# Editing a nanobody against a Pseudomonas copper-binding protein

The binder covers a largely helical patch on a four-helix bundle copper-binding protein from Pseudomonas. Alanines and leucines share this surface with glutamates, glutamines and a short loop.

Target sequence: MERYKYLDSITAYNSCASACEHCASVCLTEKKAECFRCIQLCRDCADLCRLTATLMLRDSDYAAVASQLCRVACLACAEECALHASAHCQECARSCQVCAEEPSLEQV

Starting nanobody: QVQLVESGGGLVQPGGRLRLSCAASGFIFSKYLIQWYRQSPGTERELVAAINGDSSRTDYGDSVKGRFTISRDNAKTTVYLEMNSLKPEDTATYYCSAWRGIARYWGRGTQVTVSS

Predicted starting complex, target first:
Amino acid sequence: MERYKYLDSITAYNSCASACEHCASVCLTEKKAECFRCIQLCRDCADLCRLTATLMLRDSDYAAVASQLCRVACLACAEECALHASAHCQECARSCQVCAEEPSLEQV
Amino acid sequence: QVQLVESGGGLVQPGGRLRLSCAASGFIFSKYLIQWYRQSPGTERELVAAINGDSSRTDYGDSVKGRFTISRDNAKTTVYLEMNSLKPEDTATYYCSAWRGIARYWGRGTQVTVSS
Repeated sequence: MERYKYLDSITAYNSCASACEHCASVCLTEKKAECFRCIQLCRDCADLCRLTATLMLRDSDYAAVASQLCRVACLACAEECALHASAHCQECARSCQVCAEEPSLEQV
Repeated sequence: QVQLVESGGGLVQPGGRLRLSCAASGFIFSKYLIQWYRQSPGTERELVAAINGDSSRTDYGDSVKGRFTISRDNAKTTVYLEMNSLKPEDTATYYCSAWRGIARYWGRGTQVTVSS
């Protein structure tokens, strides 16, 4: 069985999106001011990871640009979450770091 | 070459205090967030404290909040963990970690034992 060209990357993006969404949800219930930046970055990162995975599955002309933006979002999210001691933030940071290590698609 | 070297661990009685140090070299220290983790045998590593590059932001695990203080001296490329009111539950190997982007480095750890 032939493996889909981007399956490993898509798996990493979807896992990262799930971890970020969960982390943002937990941080929201804590209602702490120090979690505001974490929530913002996690929600953006989750959205961009899901979008990138979708565009890669479609072989979209926009998949390469989306993956580059997603990498920027993942790095920012990982750095912010790494400052928070909760287990969910630490797992999110780890998932985002893994996601940021995925090769970005290049255009041109 | 990157190095993180922890020191200051040891045996202390409950209620005691210790100061851990982590000396760093081989990277631009002020650009890295620094973390202290701990791990007891049979458990997962837990984040104890974190501090960003300019010391403007810190966070602590719930079990150590109010008892432990993280600080850094960027001129000496060293991060510290002041541990007060130590409990037997604080017994663990303590690790220093540095994080920036996709780069993450670990020290080899220092043992802290809280026992009478």

Numbering runs sequentially along each chain, without an antibody scheme. All structures and binding effects here come from computation, not measurement.

At the start, the binder's Leu33, Ala50 and Asn52 gather around target Leu83, and its Arg57 forms a salt bridge with target Glu80. Framework residues Tyr37 and Leu47 meet target Gln90. In CDR3, Trp99 covers target Ala78, Ala82, Ala93 and Gln97, while the backbones of Gly101 and Ile102 hydrogen-bond to that glutamine.

Each step applies its edits to the running best, initially the starting nanobody.

## Step 1: S55G, W99F, A103L

The S55G, W99F and A103L changes seem to do nothing to predicted binding, and are not kept. The smaller ring at binder position 99 still covers target Ala78, Ala82 and Gln97, trading Ala93 for Glu79. Position 55 stays off the target and 103 only grazes it.

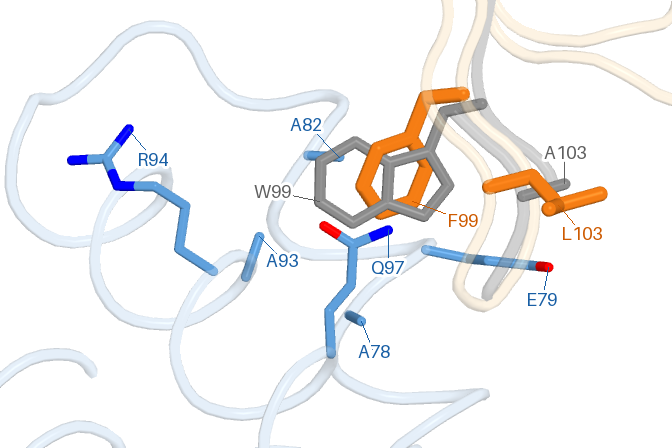
W99F and A103L near target Ala78, Ala82 and Gln97, with old side chains gray, new ones orange and target residues blue. Throughout, dashed lines are the polar contacts of just the one model drawn; some don't hold up in repeat predictions, and the text doesn't count them.

## Step 2: G101Q, I102T, A103L

With G101Q, I102T and A103L, the model shows no change from the running best, which stands. Binder Gln101 keeps the backbone bond to target Gln97 and reaches Leu75. Binder Thr102 loses its bond to Gln97 but remains against target Ala100 and Glu101. Gain and loss may cancel.

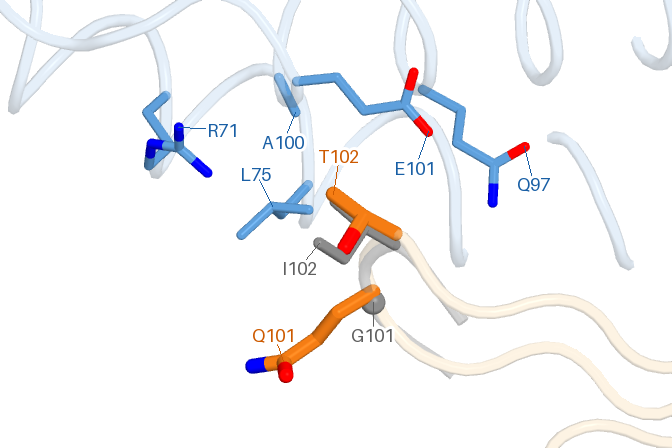
I102T and G101Q beside target Leu75, Gln97, Ala100 and Glu101.

## Step 3: L47P, I51T, A103G

Predicted affinity with L47P, I51T and A103G does not depart from the running best, so none is retained. Framework Pro47 keeps target Ala85 and Gln90 and adds Ser86, while binder Gly103 gains a backbone bond to target Gln97. The contacts do not explain the lack of benefit.

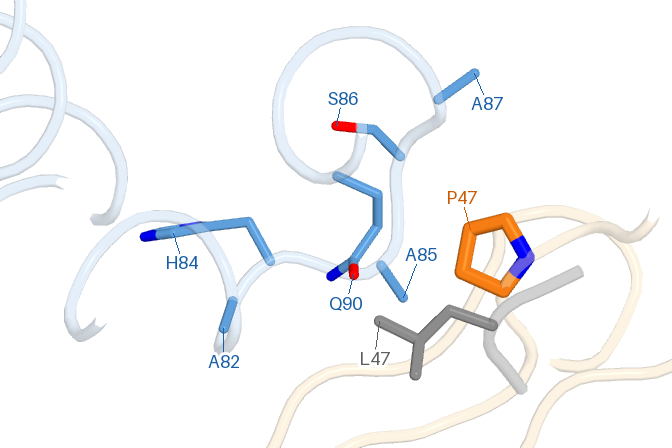
L47P beside target Ala85, Ser86 and Gln90.

## Step 4: L47I, A50F, N52S

If L47I, A50F and N52S are tested together, they should come out far behind the running best, and they are dropped. The binder can no longer be placed reliably. Its Ala50 normally sits against target Leu83, where a phenyl ring may not fit, though the other edits could contribute.

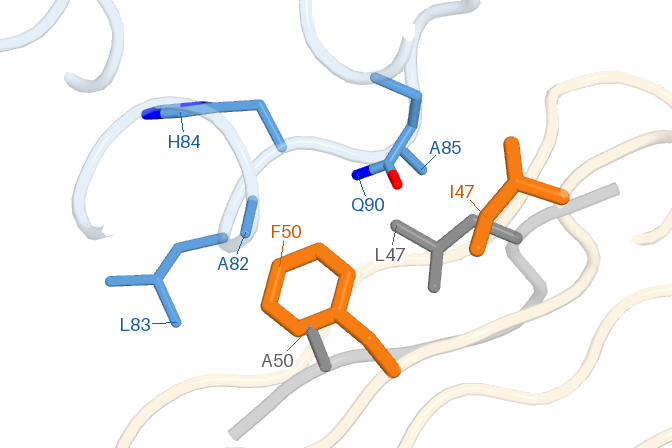
A50F and L47I near target Leu83, Ala85 and Gln90.

## Step 5: W99Y, I102T, A103D

The W99Y, I102T, A103D variant wins on predicted affinity and becomes the running best. Binder Tyr99 keeps a ring over target Ala78, Ala82 and Gln97, exchanging Ala93 for Glu79. Binder Thr102 retains only target Glu101, and Asp103 has no stable partner. These contacts offer no clear reason for the gain.

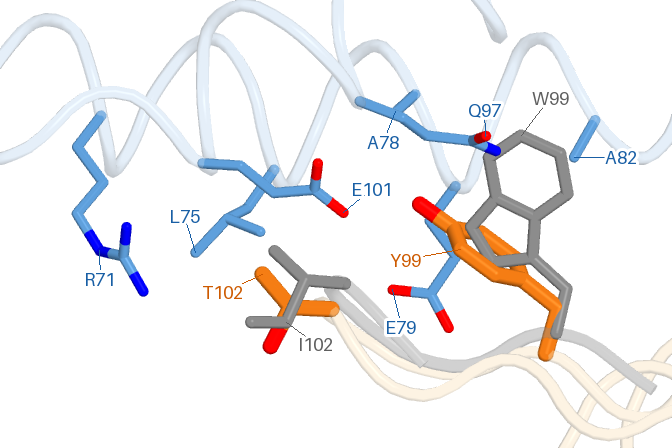
W99Y and I102T with target Ala78, Glu79, Ala82, Gln97 and Glu101.

## Step 6: I51W, N52I, T102L

The I51W, N52I and T102L changes seem to hurt modelled binding badly, and are discarded. Binder Leu102 adds target Leu75 and Ala100, but in CDR2, Trp51 loses touch with target Leu83 and Ile52 only skims it. Bulk at 51 may distort the loop.

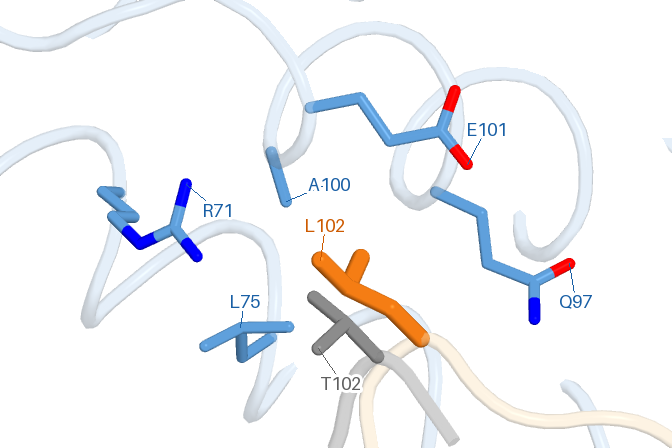
T102L near target Leu75, Ala100 and Glu101.

## Step 7: N52S, G101Q, R104T

With N52S, G101Q and R104T, predicted binding is unchanged, and the running best stays. Binder Ser52 still meets target Leu83. The binder gains hydrogen bonds from the Gln101 backbone to target Glu79 and from Thr104 to target Gln97. Such bonds may merely replace ones to water.

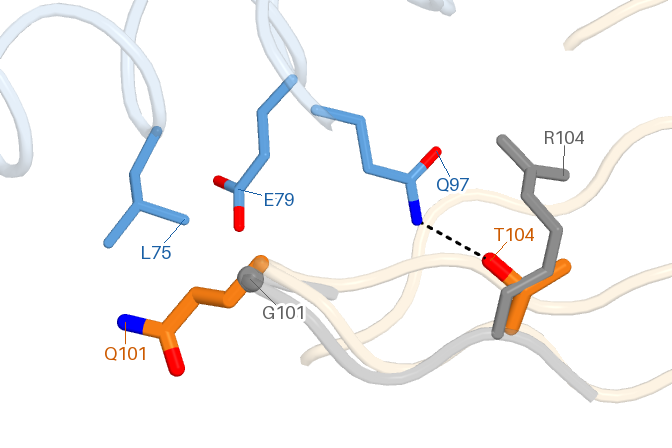
G101Q and R104T with target Leu75, Glu79 and Gln97.

## Step 8: Y99F, R100H, R104H

Computed affinity with Y99F, R100H and R104H improves on the running best, and all are carried forward. Without the hydroxyl, the binder's ring leaves target Glu79 and regains Ala93, a nonpolar partner that suits it. Both histidines touch the target only lightly, but the backbones of binder Gly101 and Asp103 now bond to target Gln97. CDR3 may be better seated, though no single edit can claim credit.

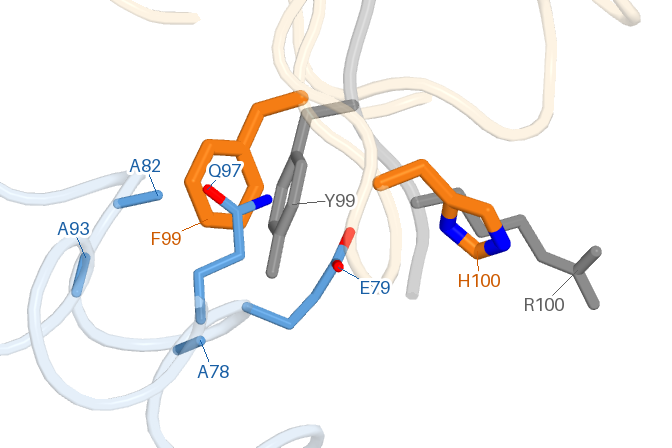
Y99F and R100H near target Ala78, Glu79, Ala82, Ala93 and Gln97.

## Step 9: I51L, H100Y, G101V

A variant with I51L, H100Y and G101V should fall behind the running best, so it is set aside. Binder Val101 adds target Leu75 and keeps its bond to Gln97, while positions 51 and 100 remain marginal. Contacts explain little here, but a side chain branched so near the backbone might strain the loop at 101.

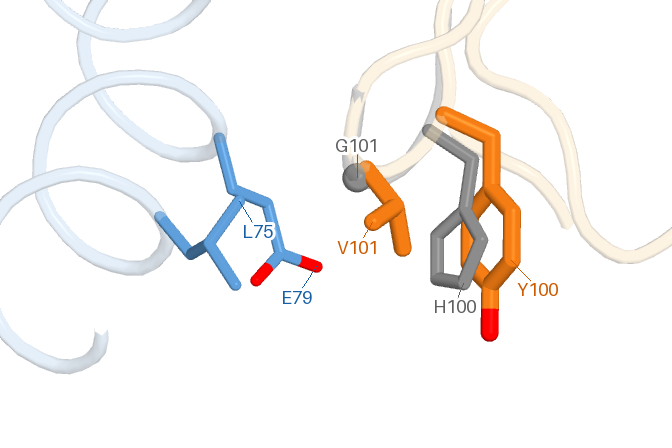
G101V and H100Y beside target Leu75 and Glu79.

## Step 10: I34M, L47M, I51M

The I34M, L47M, I51M variant wins on predicted affinity and takes over as the running best. Framework Met47 keeps target Ala85 and Gln90 and also reaches His84, plausibly because its flexible chain can follow the target loop. Binder Tyr37 now rests against Gln90 too. Binder Met34 and Met51 have little or no target contact, so any effect of theirs is probably indirect.

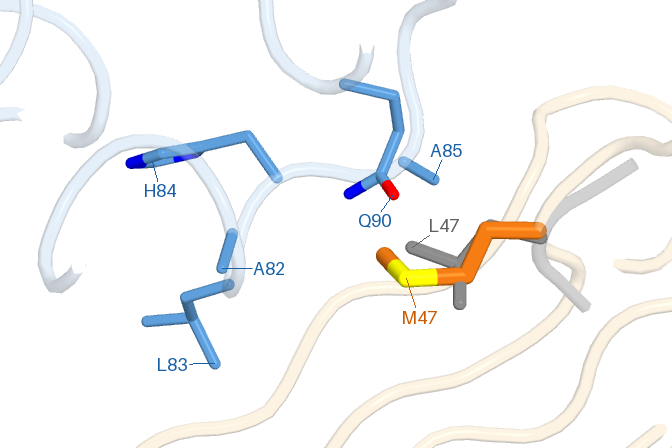
L47M against target His84, Ala85 and Gln90.

## Step 11: A50I, F99S, T102Y

The A50I, F99S and T102Y changes seem to hurt predicted binding severely, and are dropped. Binder Ser99 leaves the target's alanine patch uncovered. Binder Ile50 spreads onto target His84 and Ala85, apparently crowding Met47 and Asp59 of the binder off His84. Binder Tyr102 adds target Leu75 and a bond to the backbone of target Ala100, without rescuing the design.

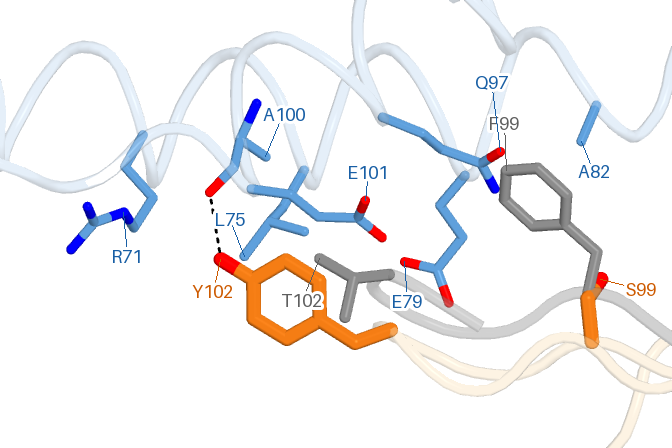
T102Y and F99S near target Leu75, Ala82, Gln97, Ala100 and Glu101.

## Step 12: H100Y, T102E, D103N

With H100Y, T102E and D103N, the model shows a regression, and the running best stays. Binder Glu102 forms a salt bridge with target Arg71, but loses target Ala100 and lies against target Glu101, whose like charge may offset the bridge. Binder Tyr100 drifts off the surface, while Asn103 keeps its backbone bond.

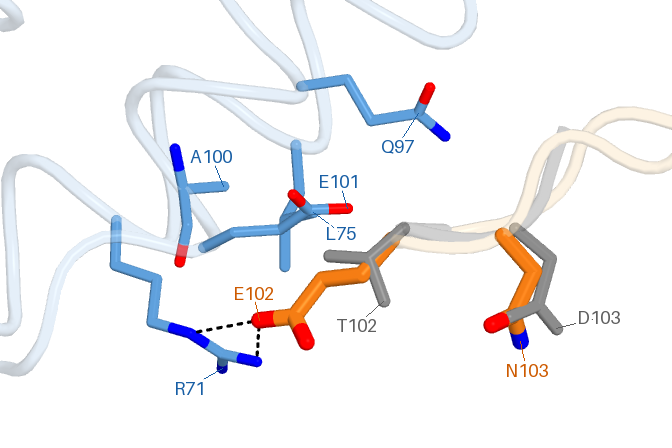
T102E and D103N near target Arg71, Gln97 and Glu101.

## Step 13: F99Y, T102W, D103N

Predicted affinity with F99Y, T102W and D103N declines, so they are not kept. Binder Trp102 extends to target Arg71 and Leu75, but Tyr99 gives up target Ala93 and Gln97 for Glu79. Both CDR3 backbone bonds to Gln97 vanish, suggesting that the loop gains at its edge while loosening its main hold.

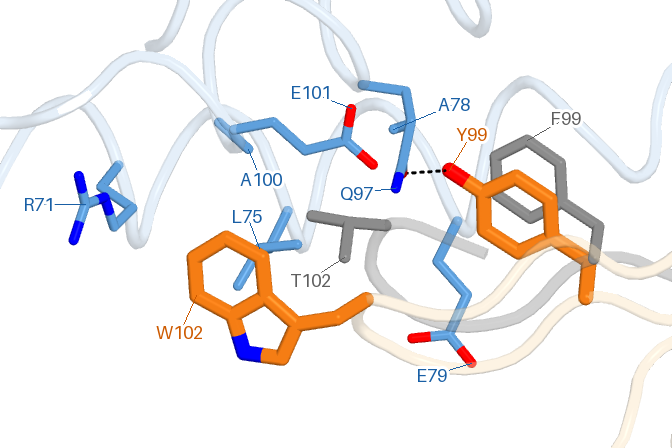
F99Y and T102W with target Arg71, Leu75, Glu79 and Gln97.

## Step 14: M47L, D103L, H104R

If tested, M47L, D103L and H104R should come out behind the running best, which stands. Binder Leu47 no longer reaches target His84, Tyr37 lies less closely against target Gln90, and Leu103 loses the backbone bond to target Gln97. Either the framework or the CDR3 losses could account for the drop.

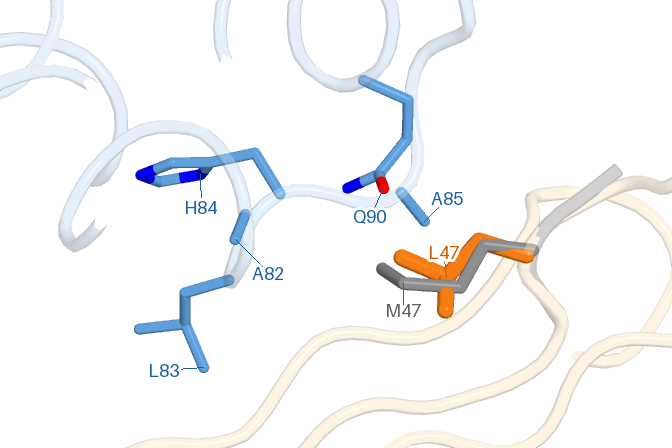
M47L beside target His84, Ala85 and Gln90.

## Step 15: F99Q, T102I, D103M

The F99Q, T102I, D103M variant loses heavily on predicted affinity and is discarded. Binder Gln99 hydrogen-bonds to target Gln97 but abandons the alanines, while the backbone bond at 103 gives way to one at 102. As with serine, a small or flexible polar group seems a poor replacement for a broad ring.

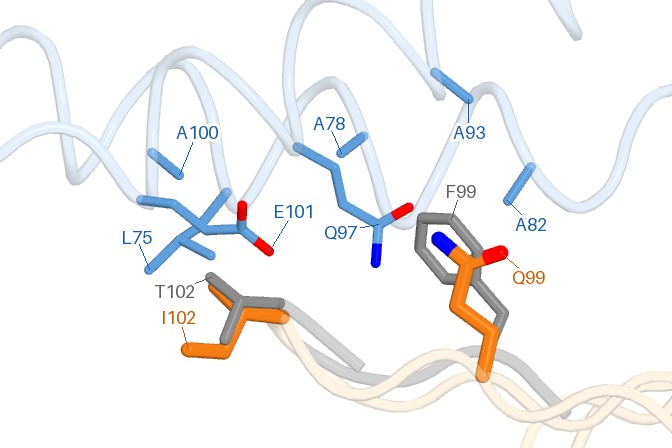
T102I and F99Q near target Ala78, Ala82, Ala93, Gln97 and Glu101.

## Step 16: M47L, N52M, H104Y

The M47L, N52M and H104Y changes seem to hurt computed binding, and none is retained. Binder Met52 settles against target Glu79 and Leu83, and Tyr104 against target Arg94, yet Leu47 again misses target His84. That recurring loss points toward methionine at 47, without isolating it.

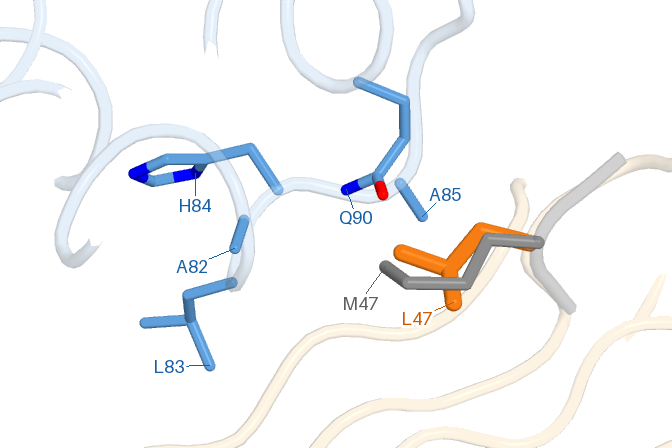
M47L near target Leu83, His84, Ala85 and Gln90.

## Step 17: A50F, G101T, D103S

With A50F, G101T and D103S, the model shows a steep regression, and the running best stays. No dependable binding position emerges. This repeats step 4, which shares only A50F and strengthens the inference that target Leu83 leaves little room opposite binder position 50.

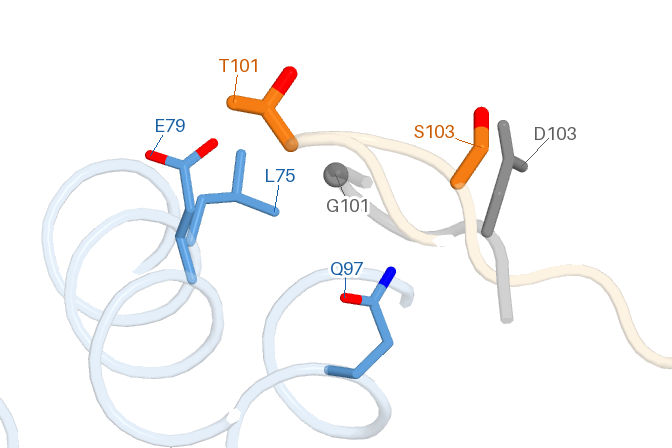
G101T and D103S near target Leu75, Glu79 and Gln97.

## Step 18: F99Y, H100Y, T102N

Predicted affinity with F99Y, H100Y and T102N declines, and the edits are dropped. Binder Tyr99 again trades target Ala93 for Glu79. Binder Asn102 leaves target Ala100 and Glu101, and its new backbone bond to target Gln97 apparently cannot replace those lost at binder positions 101 and 103.

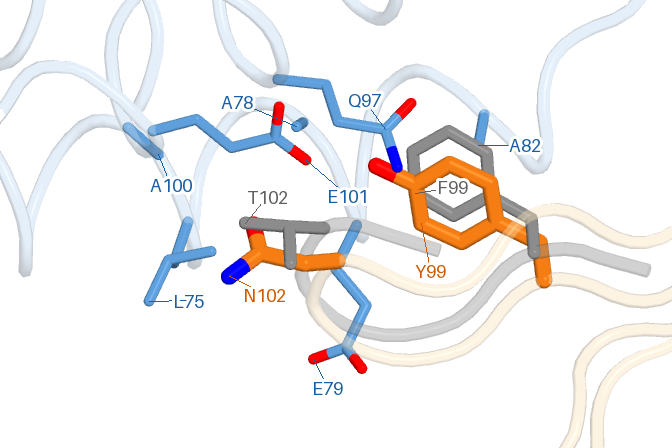
F99Y and T102N with target Glu79, Gln97, Ala100 and Glu101.

## Step 19: M51L, G101V, T102V

A variant with M51L, G101V and T102V should finish behind the running best, so it is not kept. Binder Val102, similar in shape to threonine but lacking its hydroxyl, loses target Ala100. Binder Val101 keeps its backbone bond and Leu51 still only brushes target Leu83, leaving the decline largely unexplained.

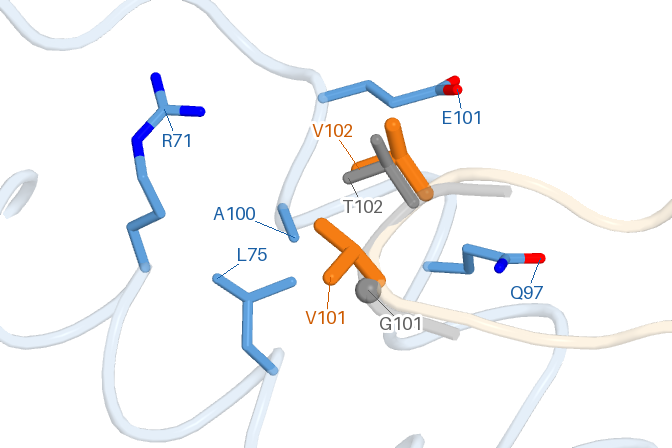
T102V and G101V near target Gln97, Ala100 and Glu101.

## The final design

The overall best comes from step 10 and is predicted to bind far better than the start, with a confidently modelled interface. It carries I34M, L47M, I51M, W99F, R100H, I102T, A103D and R104H.

Final sequence: QVQLVESGGGLVQPGGRLRLSCAASGFIFSKYLMQWYRQSPGTEREMVAAMNGDSSRTDYGDSVKGRFTISRDNAKTTVYLEMNSLKPEDTATYYCSAFHGTDHYWGRGTQVTVSS

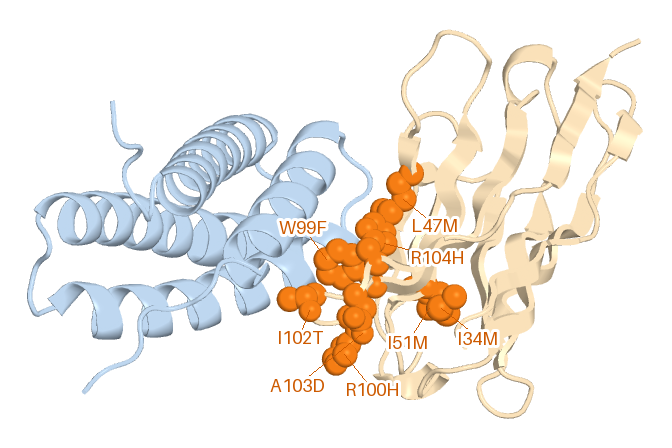
The final complex, with the target pale blue, the binder pale orange and side chains that differ from the start as orange spheres.

## What this target wants from a binder

Because edits come in groups, these preferences are inferences. The predictions favor an aromatic ring at binder position 99, with phenylalanine covering target Ala78, Ala82 and Ala93. They favor CDR3 backbone bonds to target Gln97, supplied by Gly101 and Asp103, and a compact threonine at 102 against target Ala100 and Glu101.

Elsewhere, they favor a small alanine at binder position 50 against target Leu83 and a flexible methionine at 47 along target His84, Ala85 and Gln90. The binder's Leu33, Gln35, Tyr37, Arg57 and Asp59 supply further nonpolar contact, hydrogen bonds and the salt bridge to target Glu80, although they are never varied.

The predictions disfavor bulk at binder position 50, serine or glutamine at 99, tyrosine at 100, and valine or threonine at 101. Reaching from 102 toward target Arg71 and Leu75 adds contacts, but no variant that does so improves predicted binding.